Interviewer: What is the target?

Designer: It is a retrotransposon Copia-like N-terminal domain-containing protein from the NPAAA clade, possibly just one domain of it. The site is a largely helical surface with loops alongside. All structures and binding outcomes here come from computation, not measurement.

Interviewer: The target's sequence is MAAPNNNSNLKELMEFNTNSHLPIKLSGTNYSAWYKQCSALLIASDLEGFVTGTKKCPPATIVTGETTSPNPDHSLWIRQDKLIYLALLGSYDSEARSVIATSDMSYDAWTSLARAFSN

The starting minibinder, 84 residues long, is NSSSSAAEEMVKIFIDTVEILIDDDKIDLSESTLRLFLNVRGQAFEDIDDSGSEVPEEVSKELKKYEDKLQRMLKKKIAEKKKQ

The predicted pose of the binder on its target:
Amino acid sequence: MAAPNNNSNLKELMEFNTNSHLPIKLSGTNYSAWYKQCSALLIASDLEGFVTGTKKCPPATIVTGETTSPNPDHSLWIRQDKLIYLALLGSYDSEARSVIATSDMSYDAWTSLARAFSN
Amino acid sequence: NSSSSAAEEMVKIFIDTVEILIDDDKIDLSESTLRLFLNVRGQAFEDIDDSGSEVPEEVSKELKKYEDKLQRMLKKKIAEKKKQ
């Protein structure tokens, strides 16, 4: 069995900063433009999978043989998702933020915004 | 007795999120990321003020605690950059 080929100390959080790199804030009338720009930023940072749900949260524990231990990849995933979530919170007006506040993960926030504003 | 508004929920979410990101002191957050956190915190308070909502005093104290920690982390990051 191959050891996890990742330097957990070298798996750094990817910066996602909507203040610096996203020129528009979401309002009720600009969702489509905001979505395109935010998606492009996420893709450029290789973070799109967090908001689309294709990058799944790893299990909190690993079973090796009969031993159960904490999974450090879970902790890193949570922190990366929280960074994205916080940046999304910072990119909206107050109405959009209340839509997000019903979820704790970037995928749920992203999906809720699409549901609330794209139709 | 206790009630939650969207603004109060956002403040609690901010606190929980920032705590996870900065609690173990091993996370090396960039200056730009620290500034983002402080900006989001400022926006949350503007929303509270605009809506007339209030957060419980203990939540407000906890928010101030993490704001102070973020400010100290930012100051340290700036000082490290100047030493180079």
């Amino acid at each position: 069995m191959a050891a996890p080929n990742n330097n957990s100390n070298l798996k750094e959080l990817m910066e996602f900063n909507t203040n610096s790199h996203l020129p528009i804030k979401l309002s009720g009338t600009n969702y489509s433009a905001w979505y395109k720009q935010c998606s492009a930023l996420l893709i450029a940072s290789d973070l799109e999978g967090f908001v689309t749900g294709t990058k799944k949260c790893p299990p909190a524990t690993i079973v090796t043989g009969e031993t159960t231990s904490p999974n450090p990849d879970h902790s890193l995933w949570i922190r990366q998702d929280k960074l994205i979530y916080l940046a999304l919170l910072g990119s909206y007006d107050s109405e959009a933020r209340s839509v997000i506040a019903t979820s704790d993960m970037s995928y749920d926030a992203w999906t809720s915004l699409a549901r609330a504003f794209s139709n | 007795n206790s009630s939650s508004s969207a603004a109060e929920e956002m403040v609690k979410i901010f606190i929980d999120t920032v705590e996870i990101l900065i609690d173990d002191d091993k996370i090396d957050l960039s200056e730009s990321t620290l500034r983002l956190f402080l900006n989001v915190r400022g926006q949350a308070f503007e929303d509270i003020d605009d809506s007339g909502s209030e957060v419980p005093e203990e939540v407000s104290k906890e928010l101030k605690k993490y704001e102070d920690k973020l400010q100290r982390m930012l100051k340290k990051k700036i000082a490290e950059k100047k030493k180079q």

How do they meet?

Designer: The binder's first two helices and their connecting loop cover the target's Leu83, Tyr85, Leu86 and Leu89. At the edges, binder Asp24 and Asp47 form salt bridges with target Arg79 and Arg97. This design is our first incumbent, the best so far, on which each new design is built.

Interviewer: What happens with Glu9 to Asp, Met10 to Leu and Asn39 to Ser in the binder?

Designer: Predicted binding is essentially unchanged, so the incumbent stays. In the first helix, Leu10 keeps methionine's contacts with target Leu89 and Arg97, and Asp9 sits more firmly against Ala101. Ser39, in the second helix, only grazes target Asn19, as asparagine does.

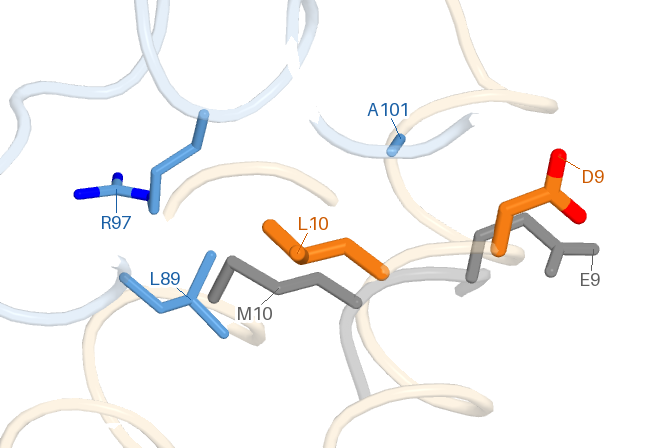
Met10 to Leu and Glu9 to Asp near target Leu89, Arg97 and Ala101, with old side chains gray, new ones orange and target residues blue. Throughout, dashed lines are the polar contacts of just the one model drawn; the text counts only contacts that most of the models share.

Interviewer: And Thr17 to Ser with Glu67 to Lys?

Designer: That is predicted to impair binding severely, and it is dropped. Thr17 lies against target Lys82 and Leu86, while Glu67, in the third helix, has no lasting target contact. The variant cannot be placed reliably, so contacts cannot tell us whether the lost methyl group or the reversed charge matters.

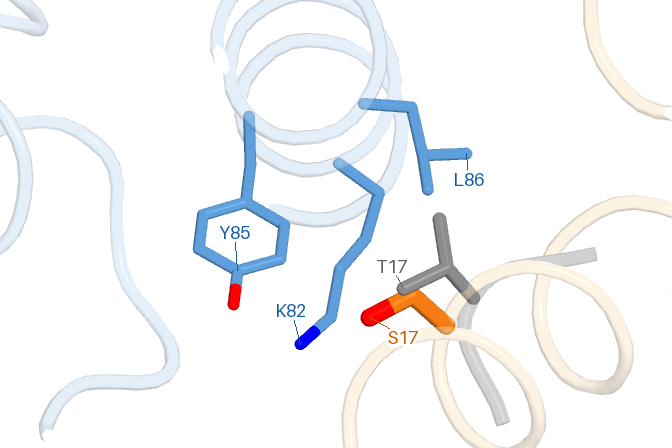
Thr17 to Ser beside target Lys82, Tyr85 and Leu86.

Interviewer: Suppose Thr17 to Ser comes with Ile13 to Thr instead.

Designer: This pair is predicted to improve binding and becomes the incumbent. Ser17 retains Lys82 and Leu86. The smaller, more polar Thr13 stays on target Tyr85 and trades Ala101 for Asp104, while binder Ala44 gains a backbone hydrogen bond to Arg97. Neither replacement earns sole credit, but serine is evidently acceptable here, which suggests the previous setback involves Lys67 or that particular combination.

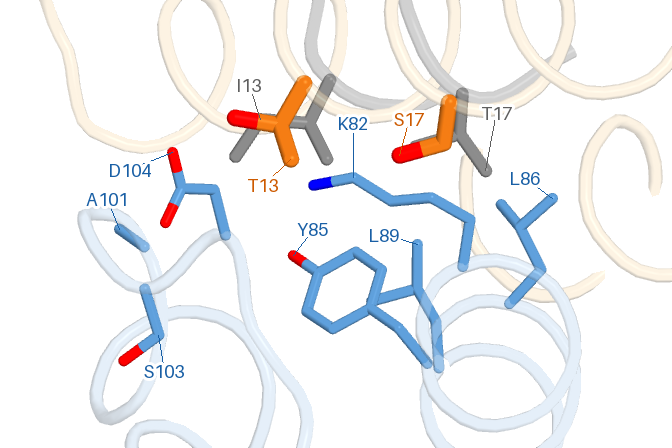
Ile13 to Thr and Thr17 to Ser with target Lys82, Tyr85, Leu86, Ala101 and Asp104.

Interviewer: What about Leu21 to Gly and Ser32 to Gly?

Designer: They are predicted to impair binding greatly, and are discarded. In the incumbent, Leu21 nestles among target Arg79, Lys82 and Leu83, and Ser32 hydrogen-bonds to Asn17. No trustworthy complex emerges for the variant. Glycine removes both side chains and may also loosen both helices.

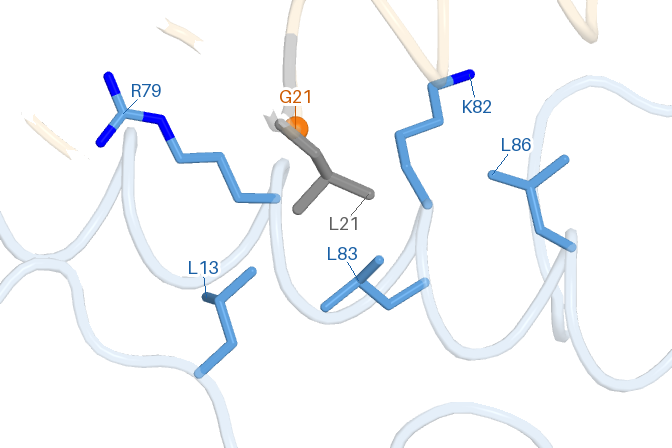
Leu21 to Gly among target Arg79, Lys82, Leu83 and Leu86.

Interviewer: How do Val18 to Ser and Asn39 to Lys fare?

Designer: They are predicted to impair binding, so the incumbent holds. Ser18 loses valine's light touch on target Leu86. Lys39 gives up a hydrogen bond to Asn19 for one to the Gly90 backbone. Binder Phe14 and Phe37 also leave Leu86 and Leu83 respectively, so poorer aromatic packing may contribute.

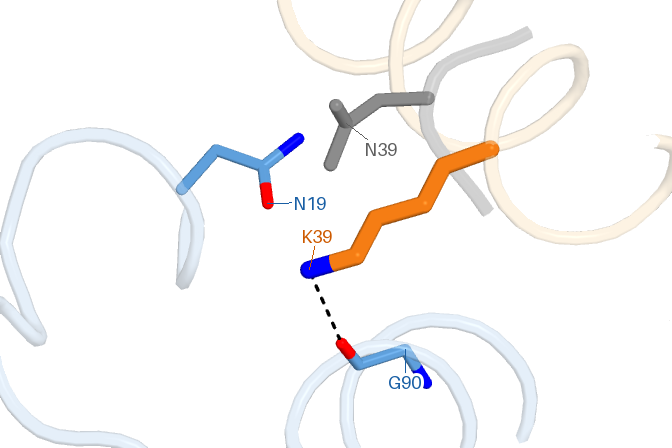
Asn39 to Lys with target Asn19 and Gly90.

Interviewer: Take Met10 to Val, Ser32 to Asp and Leu34 to Tyr.

Designer: Together they are predicted to improve binding, and all are carried into a new incumbent. Val10 touches target Arg97 and Ala101, as methionine does, and Asp32 bonds to Asn17 through backbone. Position 34 stays off the interface. Elsewhere, binder Thr13 gains a hydrogen bond to Tyr85 and contact with Ala101, and Val18 settles against Leu86. The compact valine may let the first helix seat more closely, though no design isolates it.

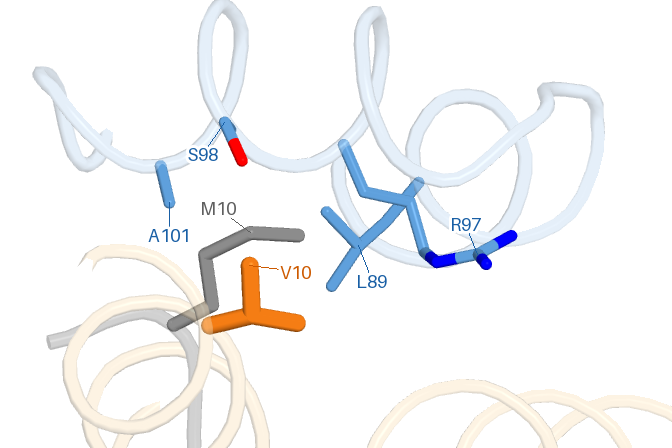
Met10 to Val near target Leu89, Arg97, Ser98 and Ala101.

Interviewer: What comes of Glu9 to Gln, Ile20 to Leu and Asn39 to Asp?

Designer: The set is predicted to impair binding and is rejected. Gln9 rests on target Ala101 and Asp39 hydrogen-bonds to Asn19, but Leu20, late in the first helix, moves from Lys82 to Ile78 and Arg79. Binder Thr13 loses its Tyr85 bond and Ala101 contact, and Leu29 leaves Leu83. Those losses may outweigh the gains.

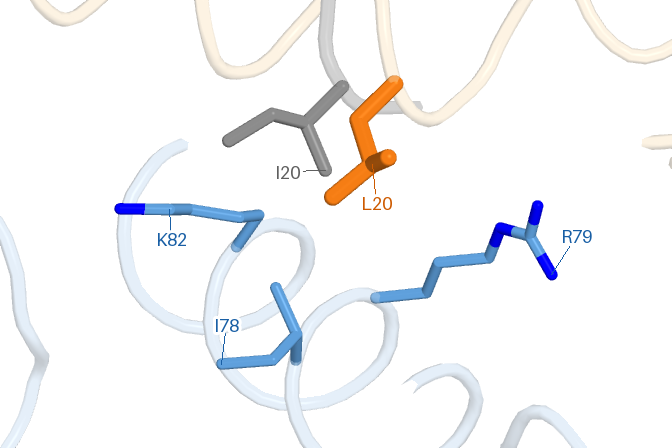
Ile20 to Leu beside target Ile78, Arg79 and Lys82.

Interviewer: And Lys26 to Asp with Tyr66 to Leu?

Designer: These too are predicted to impair binding, leaving the incumbent in place. Neither position, in the connecting loop and third helix respectively, engages the target steadily before or after. Yet the same Thr13 and Leu29 contacts vanish, so any effect is presumably indirect, through charge or the binder's fold.

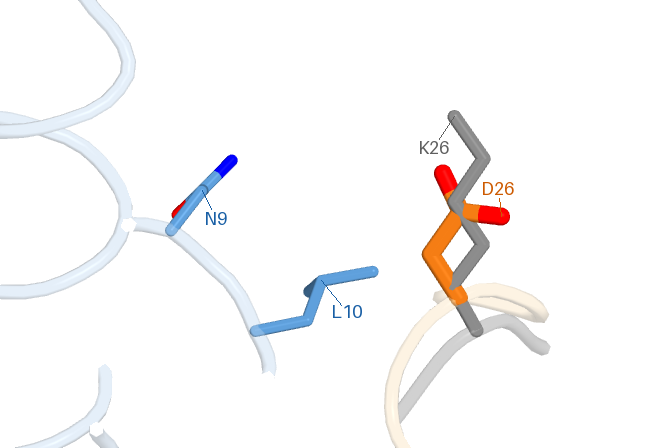
Lys26 to Asp with target Asn9 and Leu10.

Interviewer: What if Ile20 to Leu joins Phe45 to Gln and Val55 to Leu?

Designer: Predicted binding holds level, and nothing is adopted. Leu20 keeps target Lys82 and adds a backbone hydrogen bond to Arg79, while positions 45 and 55 remain outside the interface. Binder Val10 gains Leu89 and Asn39 bonds to Asn19, perhaps offsetting Thr13's loss of the Tyr85 bond and Ala101 contact.

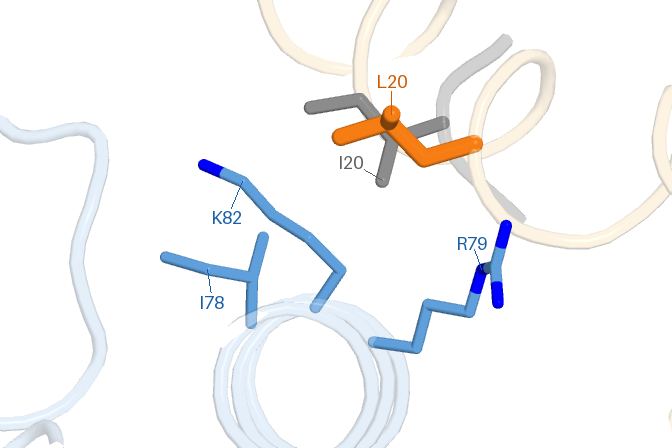
Ile20 to Leu with target Ile78, Arg79 and Lys82.

Interviewer: How about Leu21 to Ile with Lys26 to Asp?

Designer: The pair is predicted to impair binding and is set aside. Ile21 keeps target Lys82 and Leu83 but exchanges Arg79 for Leu86, which binder Phe14 loses. Thr13 switches its hydrogen bond from Tyr85 to the Ala101 backbone. Isoleucine branches nearer the backbone and may fit less well, but Asp26, still without a steady partner, could equally be responsible.

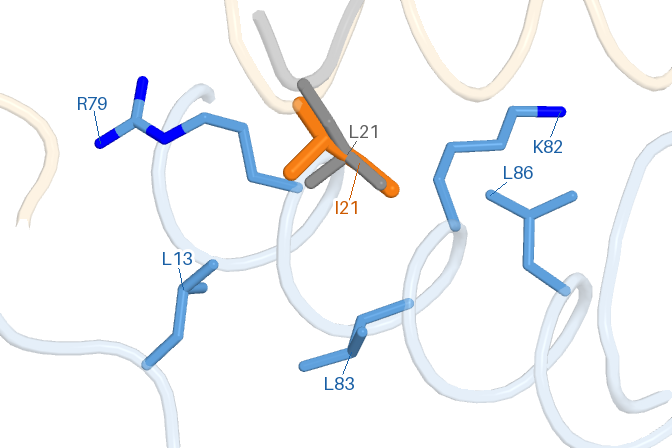
Leu21 to Ile among target Arg79, Lys82, Leu83 and Leu86.

Interviewer: What do Ile27 to Met and Phe37 to Met do?

Designer: They leave predicted binding about the same, and the incumbent stands. In the loop, Met27 keeps target Arg79 and swaps Leu13 for Lys11 and Leu76. Met37 loses phenylalanine's hold on Leu83 and merely brushes Leu86. Either flexible hydrophobic side chains suffice at both positions, or gains and losses cancel.

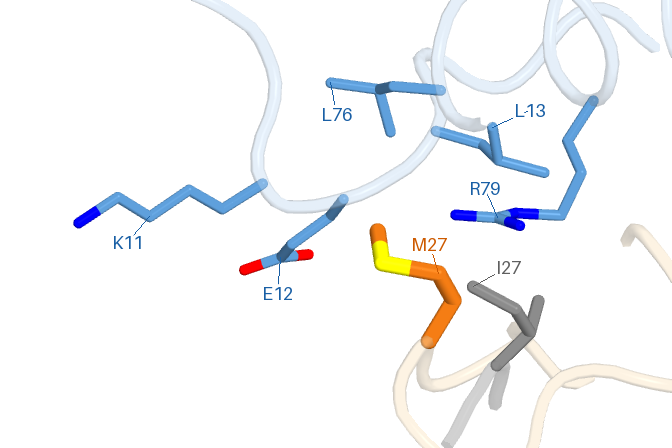
Ile27 to Met near target Lys11, Leu13, Leu76 and Arg79.

Interviewer: And Ser17 to Trp with Ser30 to Asn?

Designer: That design is predicted to impair binding drastically and goes no further. Ser17 sits against target Leu86, and the loop's Ser30 hydrogen-bonds to Glu15. The variant has no dependable placement. Tryptophan probably needs too much room between the helices, although Asn30 might also disturb the loop's bonding.

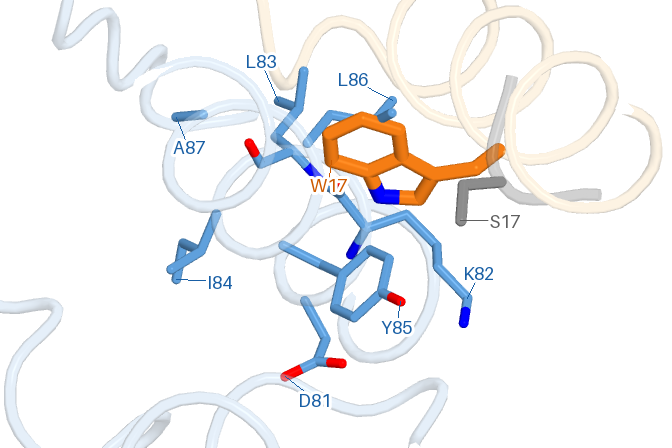
Ser17 to Trp, overlaid on the incumbent's pose, with target Lys82, Leu83, Tyr85 and Leu86.

Interviewer: Consider Ile20 to Leu, Asn39 to Asp and Lys69 to Gln.

Designer: The combination is predicted to impair binding, so it is not kept. Leu20 trades target Lys82 for a backbone hydrogen bond to Arg79, and position 69 stays clear of the target. Asp39 forms a salt bridge with target Lys25, apparently too little to compensate as the Thr13 and Leu29 contacts slip again.

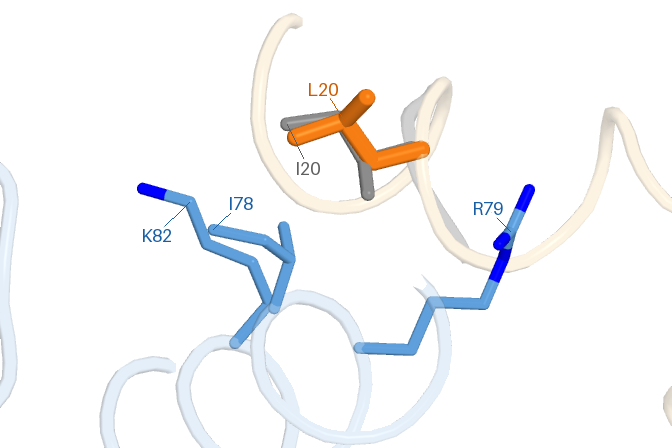
Ile20 to Leu near target Ile78, Arg79 and Lys82.

Interviewer: What about Asn39 to Asp with Ile27 to Leu?

Designer: No real change in binding is predicted, and the incumbent remains. Leu27 keeps target Leu13 but releases Arg79, while Asp39 turns a glancing contact with Asn19 into a hydrogen bond. Aspartate therefore seems tolerable here, and is unlikely to explain the earlier setbacks alone.

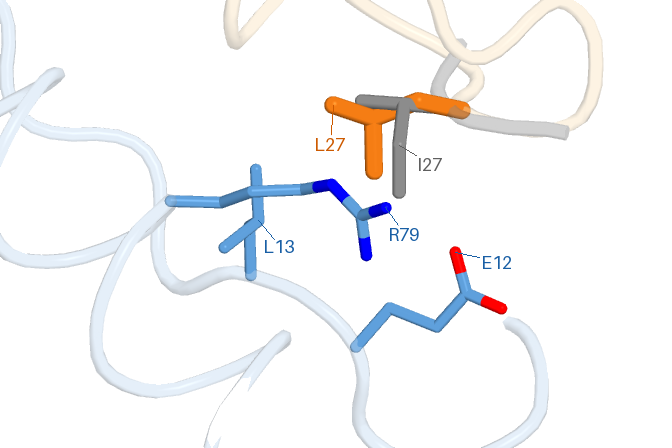
Ile27 to Leu with target Glu12, Leu13 and Arg79.

Interviewer: How do Glu19 to Ser, Ile20 to Leu and Leu21 to Ile turn out?

Designer: These neighboring replacements are predicted to impair binding and are passed over. Position 19 has no lasting contact either way, and Leu20 keeps target Lys82. Ile21 again lacks Arg79, and Thr13 again bonds to the Ala101 backbone instead of Tyr85. The repetition hints that isoleucine shifts the helix.

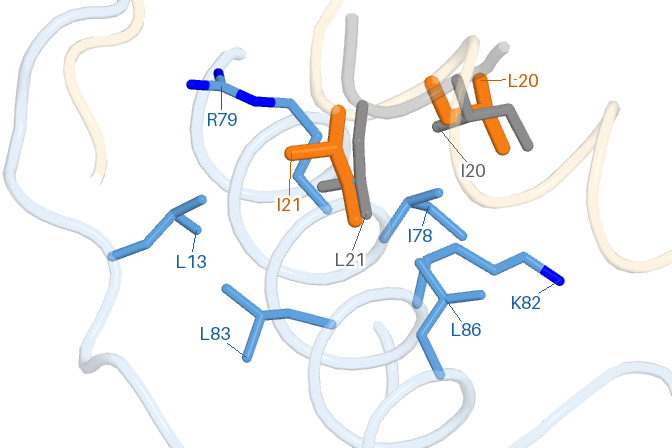
Leu21 to Ile and Ile20 to Leu with target Ile78, Arg79, Lys82 and Leu83.

Interviewer: And Glu9 to Gln, Ile20 to Leu and Lys26 to Asp?

Designer: They are predicted to impair binding, so the incumbent stays. Gln9 leans on target Ala101, Leu20 retains Lys82, and Asp26 finds no steady partner. The local contacts don't explain the result, but Thr13 loses its Tyr85 bond and Ala101 contact, and Leu29 loses Leu83.

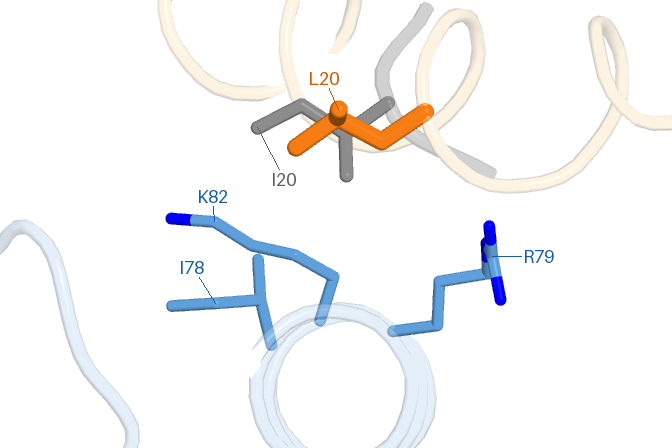
Ile20 to Leu alongside target Ile78, Arg79 and Lys82.

Interviewer: Which design is best overall?

Designer: The one carrying Met10 to Val, Ile13 to Thr, Thr17 to Ser, Ser32 to Asp and Leu34 to Tyr. It is predicted to bind far better than the start, with a confidently modelled interface.

Its sequence is NSSSSAAEEVVKTFIDSVEILIDDDKIDLSEDTYRLFLNVRGQAFEDIDDSGSEVPEEVSKELKKYEDKLQRMLKKKIAEKKKQ

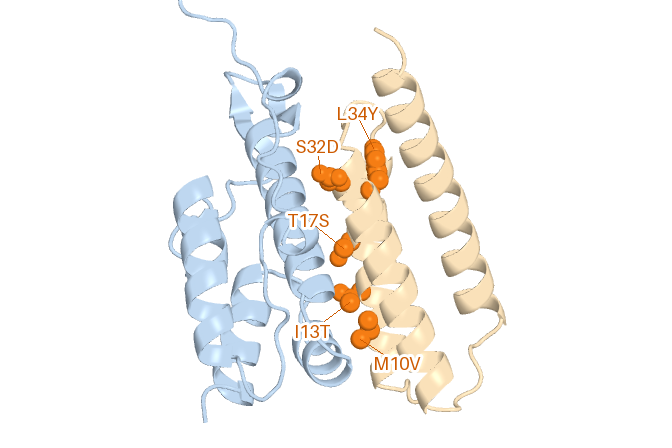
The final complex, with the target pale blue, the binder pale orange and side chains that differ from the start as orange spheres.

Interviewer: So what does this target want from a binder?

Designer: The predictions favor a hydrophobic center, with binder Phe14, Val18, Leu21, Leu29, Leu36, Phe37 and Val40 covering the target's Leu83, Leu86, Ala87 and Leu89. They favor compact side chains along the first helix: Val10 by Ala101, Thr13 offering a hydroxyl to Tyr85, and Ser17 against Leu86. Around the rim, binder Asp24 and Asp47 pair with target Arg79 and Arg97, while Ser30, Thr33 and Asp32 hydrogen-bond to Glu15 and Asn17. Position 27 accepts several hydrophobic side chains.

The replacements to be wary of, though each comes with others, are tryptophan at 17, glycine at 21 or 32, isoleucine at 21, aspartate at 26 and lysine at 67. Leucine at 20 never accompanies a predicted gain, and an extra polar contact at 39 does not appear to be enough by itself.